Student: The target is a DUF541 domain-containing protein from Natrialbaceae.

Its sequence is: MEFAVSRDGRALVTLHEGSDTTARDEARATFVDALEALEADGPIVEWEITHVEIHELPTAPFEPYTVELAFVATVVVEADSADRAVNAGATTIDEALAAADVGTISYTSAPTASAG

The starting design, a 69-residue minibinder, is: SELERRVYRLFMRNARIRRLFARELRRFLRQMARYERRAGPSREEFMREFRRDLRRFLQRWFAYLARQL

Computed backbone of the complex, before any changes:
């Protein structure tokens, strides 16, 4: 049985930008590129970036910004129960984002599954 | 102010600092131009963001130089 499994997370991206505006914009663009690649060639079937904010301001003009992006990602998995789907889907999402190597990923809610 | 005069003297006397500032300013300008092209903000919105961000860029430079005194 197929299940759609969604997971809320946040990514911390470190980048060398000269301003708050360009740091947020470039971090979003980088993460969008990674998510689109995972959608095209990997397991992600749906995603959304829900919030972008500066996590840490640089203390000197040539030091990097750290930007936080909040996101939702969805995969489809085959499983014989919702509980197994949730576990398999969460693992699939975690592995996909880890492989993309776009920053430090953490998850902010329990994964959810719905039968499709 | 006296701090501003000391920071100005440091900046004017140190070619390495001036070269670093020029490099970082050019990077800032290039990145803001990229943002304008990519994001497509209105001209008015872009100018507000540009002025705010330039002010913050200069403030960070001032704070950095003050720490070098």
């Amino acid at each position: 049985m197929e299940f759609a499994v969604s997971r809320d997370g946040r990514a911390l991206v470190t980048l060398h930008e000269g301003s708050d505006t360009t740091a947020r914009d470039e971090a979003r663009a980088t993460f969008v590129d990674a998510l689109e690649a995972l959608e095209a060639d990997g397991p992600i079937v749906e995603w959304e970036i829900t919030h972008v904010e500066i996590h840490e301001l640089p203390t000197a003009p040539f030091e990097p910004y750290t930007v936080e992006l909040a996101f939702v990602a969805t995969v489809v998995v085959e499983a014989d129960s919702a509980d197994r789907a949730v576990n398999a889907g969460a693992t699939t999402i975690d592995e996909a984002l880890a492989a993309a190597d776009v920053g430090t990923i953490s998850y902010t809610s329990a994964p959810t599954a719905s039968a499709g | 102010s006296e701090l501003e005069r000391r920071v100005y003297r440091l900046f004017m006397r140190n070619a390495r600092i001036r070269r670093l500032f020029a490099r970082e300013l050019r990077r800032f300008l290039r990145q803001m131009a990229r943002y304008e092209r990519r994001a497509g903000p209105s001209r008015e919105e872009f100018m507000r963001e540009f002025r705010r961000d330039l002010r913050r860029f200069l403030q960070r430079w001032f704070a950095y130089l003050a720490r070098q005194l």

Where on the target does it sit?

Tutor: The site has two parts. One runs from the target's loop at His16 to Ser19 into a helix carrying Asp20, Thr21, Thr22, Asp25, Glu26 and Ala29, and is polar and acidic. The other is a more hydrophobic loop around Pro61 and Phe62, with Tyr65 on a nearby strand. The binder covers both with its second and third helices. All structures and outcomes here are computed predictions, and none comes from a laboratory measurement.

Student: Each mutant is compared with the working design, the best binder so far. What does Asp53Tyr do?

Tutor: It ranks far lower. The binder's Asp53, on the third helix, hydrogen bonds to the target's Ser19 and Thr21, including the Thr21 backbone. With tyrosine, the binder cannot be placed reliably. A small carboxylate suits hydroxyls and backbone amides, and a bulky ring probably cannot take over that role.

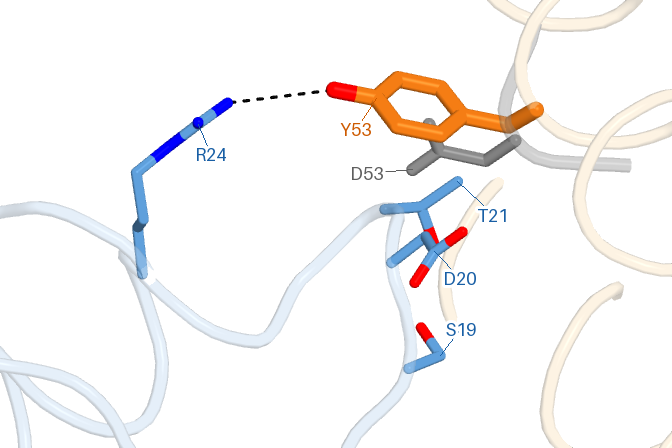
Asp53Tyr, with the old side chain in gray, the new one in orange, and the target's Ser19, Asp20, Thr21 and Arg24 in blue. Each close-up shows one of several predicted models, with close polar atoms joined by dashes; the text follows the consensus of the predictions, so the two can differ.

Student: What about Arg34Glu, on the second helix?

Tutor: That is predicted to impair binding. Arg34 forms salt bridges with the target's Glu17 and Glu26, whereas glutamate makes no lasting contact. Putting a negative charge beside two acids plausibly turns attraction into repulsion.

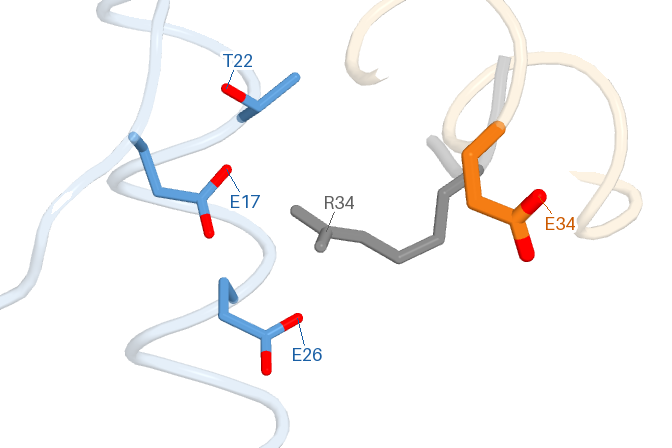
Arg34Glu beside the target's Glu17, Thr22 and Glu26.

Student: And Arg38Phe, Arg60Lys and Trp61Ile together?

Tutor: This mutant ranks far lower, and its position on the target is uncertain. In the working design, Arg38 pairs with the target's Asp25 and Glu26. Arg60 pairs with target Asp20 and hydrogen bonds to Tyr65 and the Gly18 backbone, while Trp61 rests on target Pro61. The mutations remove a charge, reduce the hydrogen bond donors and shrink a hydrophobic surface all at once, so none can be singled out.

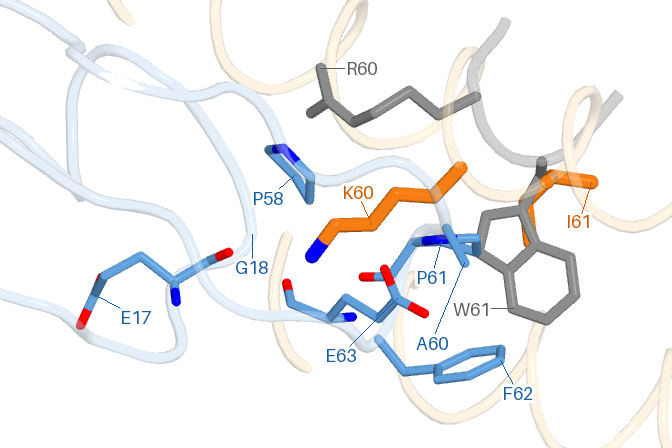
Arg60Lys and Trp61Ile, laid onto the working design's pose, near target residues including Gly18, Pro61 and Phe62.

Student: How does Tyr35His fare?

Tutor: It ranks lower. Tyr35, on the second helix, lies against the target's Thr21 and Asp25. Histidine keeps the Thr21 contact and hydrogen bonds to Asp25, but the binder's Met32 leaves target Thr22, and its Tyr64 leaves target Ala60. The new bond apparently does not make up for the larger ring's packing.

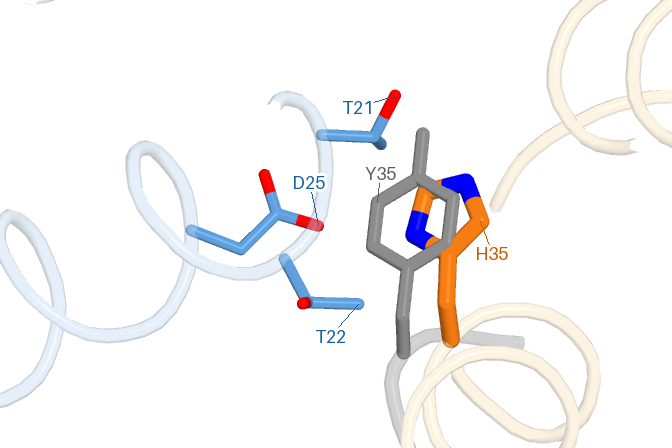
Tyr35His with the target's Thr21, Thr22 and Asp25.

Student: What happens with Gln31Phe plus Glu49Asn?

Tutor: The pair is predicted to impair binding. The binder's Gln31 hydrogen bonds to the target's backbone at His16 and Gly18. Phenylalanine still lies along that loop but has no polar group to make those bonds. Binder position 49 only grazes target Thr21 with either residue, so Gln31Phe is the likelier cause, though it is not tested alone.

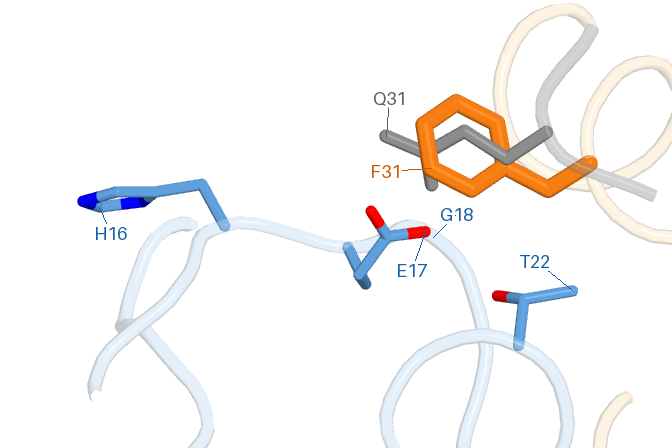
Gln31Phe with the target's His16, Glu17, Gly18 and Thr22.

Student: Suppose the second helix takes Phe28Val, Met32Leu and Arg34Gln.

Tutor: It ranks about the same, so the starting sequence remains the working design. Valine keeps Phe28's contact with target Gly18 but not Ser19, and leucine meets target Thr22 as methionine does. Glutamine gives up both salt bridges of Arg34. A neutral residue there may cost less than an acid, or the other two mutations may compensate.

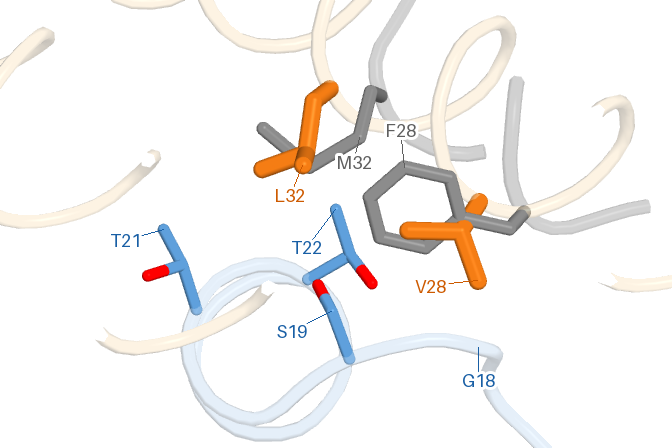
Met32Leu and Phe28Val near the target's Gly18, Ser19, Thr21 and Thr22.

Student: What about Leu20Lys, Glu24Ile and Glu49Tyr?

Tutor: They are predicted to impair binding severely, and no dependable pose emerges. The binder's Leu20 and Glu24 both lean on the target's Phe62, while Glu49 sits at the fringe near target Thr21. A charged lysine or a branched isoleucine may fit poorly against the Phe62 ring, but the added bulk at 49 could also contribute.

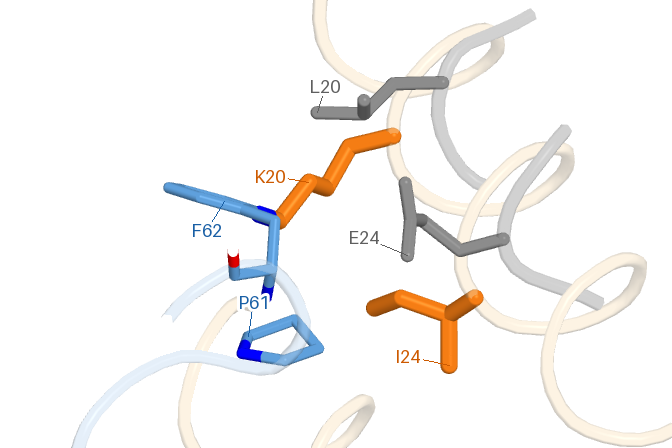
Leu20Lys and Glu24Ile, laid onto the working design's pose, beside the target's Pro61 and Phe62.

Student: And Met32Thr, Arg56Glu and Trp61Met?

Tutor: That mutant ranks far lower, again with no reliable placement. The original residues meet the target's Thr22, Asp20 and Pro61, respectively. Glutamate at 56 replaces a salt bridge partner with a like charge, and the other two mutations offer less surface for packing. Any of these could be responsible.

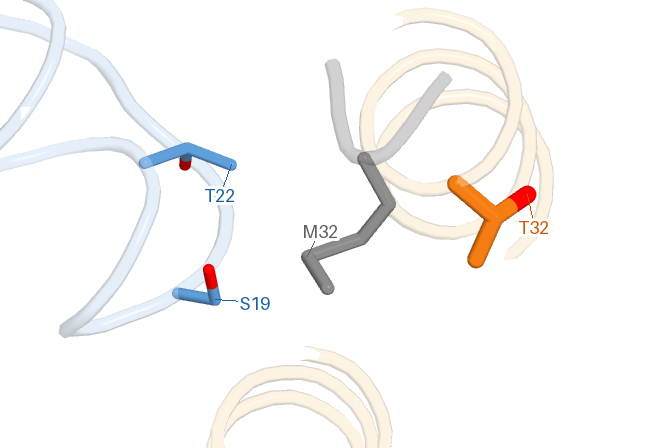
Met32Thr, laid onto the working design's pose, near the target's Ser19 and Thr22.

Student: What do Ala15Pro, Glu36Tyr and Gly40Arg do?

Tutor: Together they rank higher, and all three enter the working design. Positions 15 and 36 are in the binder's second helix and 40 is in the following loop. None holds a contact with the target before or after, and the only interface change is that binder Tyr64 leaves target Ala60. The contacts don't explain the gain.

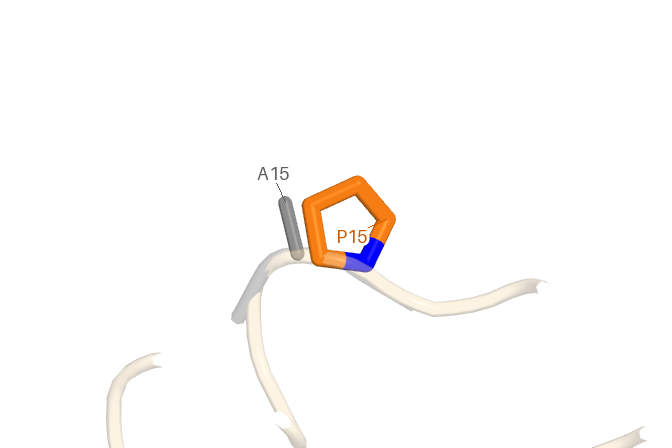
Ala15Pro, with no target residue close enough to be drawn.

Student: From there, how does Arg56Gln fare?

Tutor: It is predicted to improve binding, and it is kept. The salt bridge from Arg56 to the target's Asp20 gives way to a glancing contact, and binder Tyr64 returns to target Ala60. Asp20 still has the binder's Arg60 as a partner, so a second arginine may be unnecessary, though that alone would not account for an improvement.

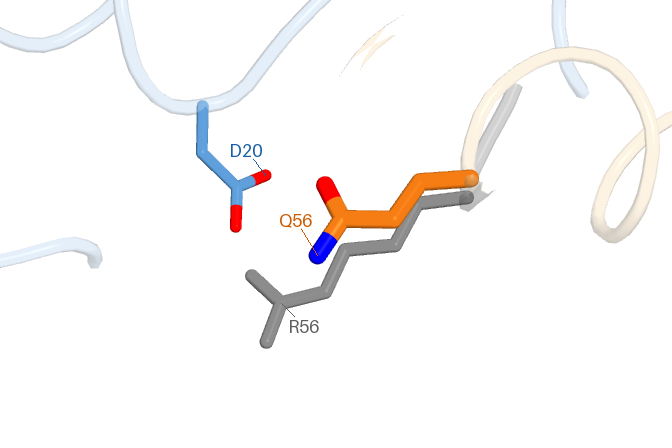
Arg56Gln beside the target's Asp20.

Student: What about Arg9Glu, Arg16Glu and Tyr36Phe?

Tutor: Predicted binding is essentially unchanged, and they are not adopted. Position 9 is on the binder's first helix and the others are on the second. None engages the target with either side chain, which may be why even two charge reversals are tolerated.

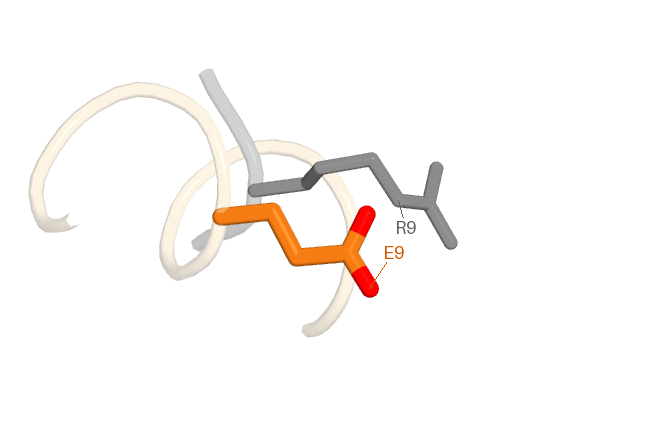
Arg9Glu, with no target residue near enough to appear.

Student: And Met32Tyr with Pro41Met?

Tutor: This mutant ranks higher and becomes the working design. Met32 touches only the target's Thr22, whereas tyrosine spans Thr21 and Thr22. The binder's Tyr35 also gains target Thr22, and its Trp61 gains target Phe62. Binder Arg52 no longer sits close to the like charge of target Arg24, although binder Asp53 loses its hydrogen bond to target Ser19. Position 41, in the binder's loop, stays off the target. The broad ring at 32 seems the likelier contributor, but the two mutations come together.

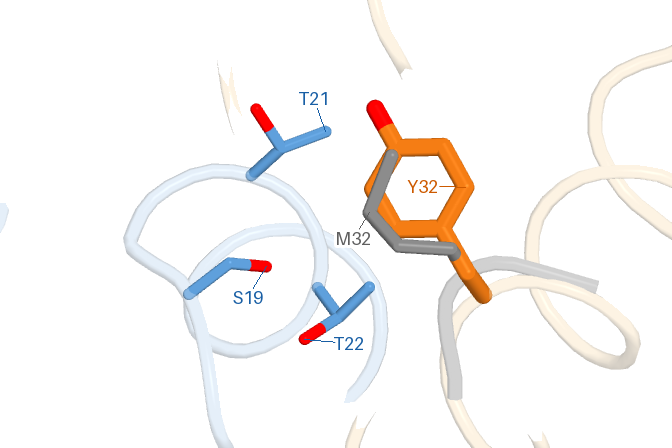
Met32Tyr with the target's Ser19, Thr21 and Thr22.

Student: What does Tyr32Ile do on its own?

Tutor: It ranks far lower, so tyrosine stays. Isoleucine reaches the target's Thr22 but not Thr21. Binder Arg27 also loses target His16, and binder Trp61 loses target Phe62. This isolates position 32 and suggests that a ring covering both threonines suits this design much better than a short, branched side chain.

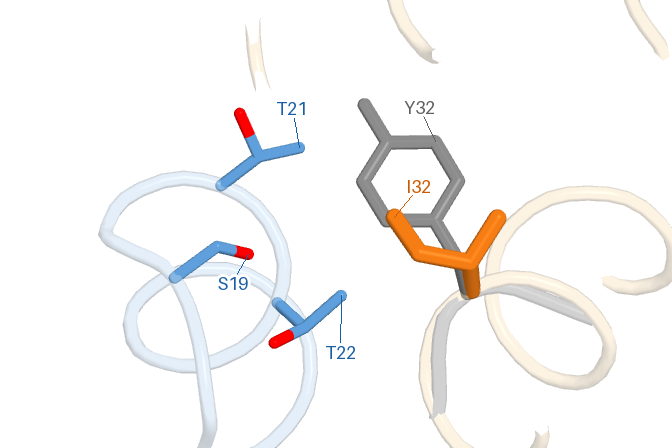
Tyr32Ile with the target's Ser19, Thr21 and Thr22.

Student: How about Arg27Gln and Arg52Ser?

Tutor: They rank about level with the working design, which stays as it is. Arg27 rests against the target's His16, while glutamine hydrogen bonds to it, as the binder's Glu24 now does too. Arg52 only brushes target Thr21, and serine has no stable contact. Exposed hydrogen bonds compete with water, which may be why the new ones bring no clear benefit.

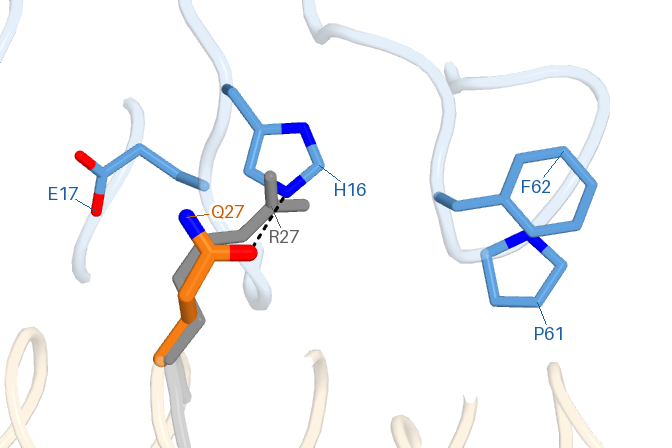
Arg27Gln near the target's His16, Glu17, Pro61 and Phe62.

Student: What happens with Arg34Asn and Arg60Lys?

Tutor: They are predicted to impair binding greatly. Asparagine loses the salt bridges to the target's Glu17 and Glu26. Lysine keeps the hydrogen bond to target Tyr65 but, despite its charge, loses the bridge to Asp20, perhaps for lack of reach. Losing charge pairs on both helices probably explains the drop, though each mutation's share is unknown.

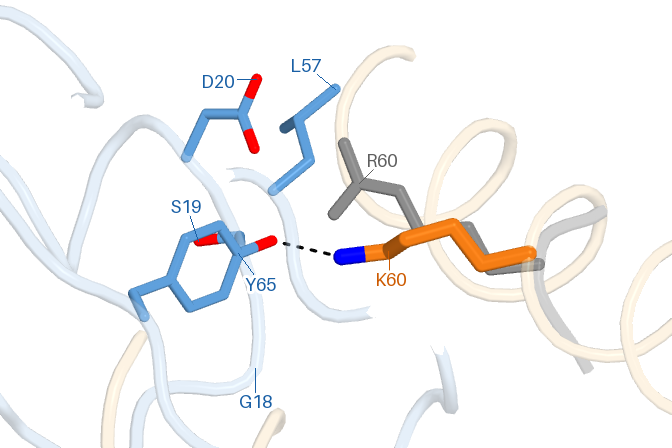
Arg60Lys with the target's Gly18, Ser19, Asp20, Leu57 and Tyr65.

Student: And Arg34Glu alone, in this working design?

Tutor: It ranks lower, as it does in the starting design. The salt bridges to the target's Glu17 and Glu26 disappear, along with the packing against Glu26. The same result in two backgrounds supports the inference that an acid is unsuited to this spot.

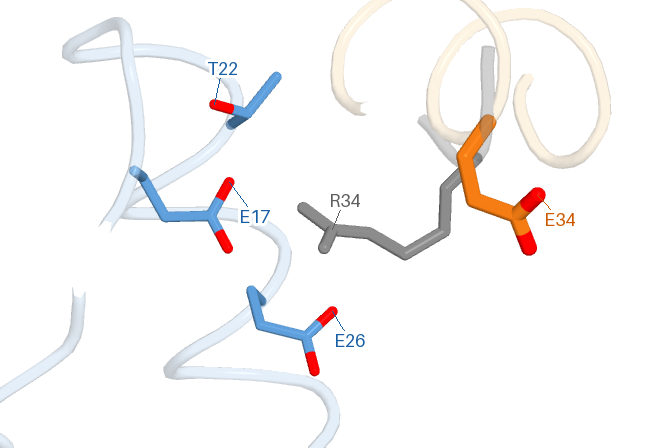
Arg34Glu near the target's Glu17, Thr22 and Glu26.

Student: Which design is best overall?

Tutor: The one carrying Ala15Pro, Met32Tyr, Glu36Tyr, Gly40Arg, Pro41Met and Arg56Gln. It ranks far higher than the start, and its interface is predicted with confidence.

Its sequence is: SELERRVYRLFMRNPRIRRLFARELRRFLRQYARYYRRARMSREEFMREFRRDLRQFLQRWFAYLARQL

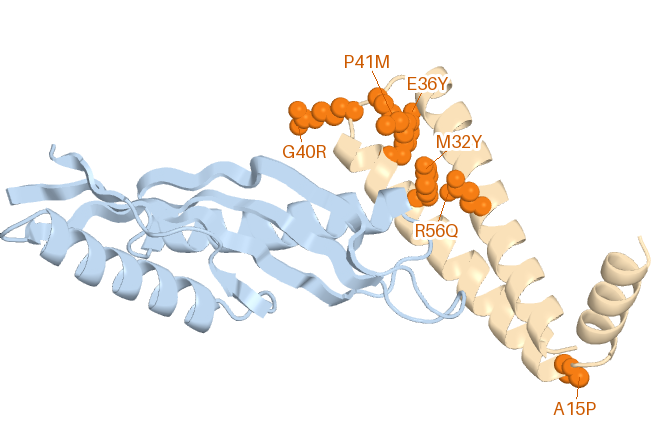
The whole final complex, with the target in pale blue, the binder in pale orange and the side chains that differ from the start as orange spheres.

Student: So what does this target want from a binder?

Tutor: The predictions favor arginines at binder positions 34, 38 and 60, facing the target's Glu17, Asp20, Asp25 and Glu26. They favor well-fitted polar groups, with the binder's Gln31 bonding to the target's loop backbone and its small Asp53 bonding to target Thr21. They also favor tyrosines at 32 and 35 over the target's Thr21 and Thr22. The binder's Leu20, Glu24, Trp61 and Tyr64 cover the target's loop around Phe62, although support for these, and for Arg38 and Arg60, comes only from contacts or combined mutations.

The predictions argue against an acid at binder position 34, a bulky ring at 53, isoleucine at 32, histidine at 35 and, probably, a nonpolar residue at 31. Not every salt bridge needs keeping, since neutral glutamine ranks higher than arginine at 56.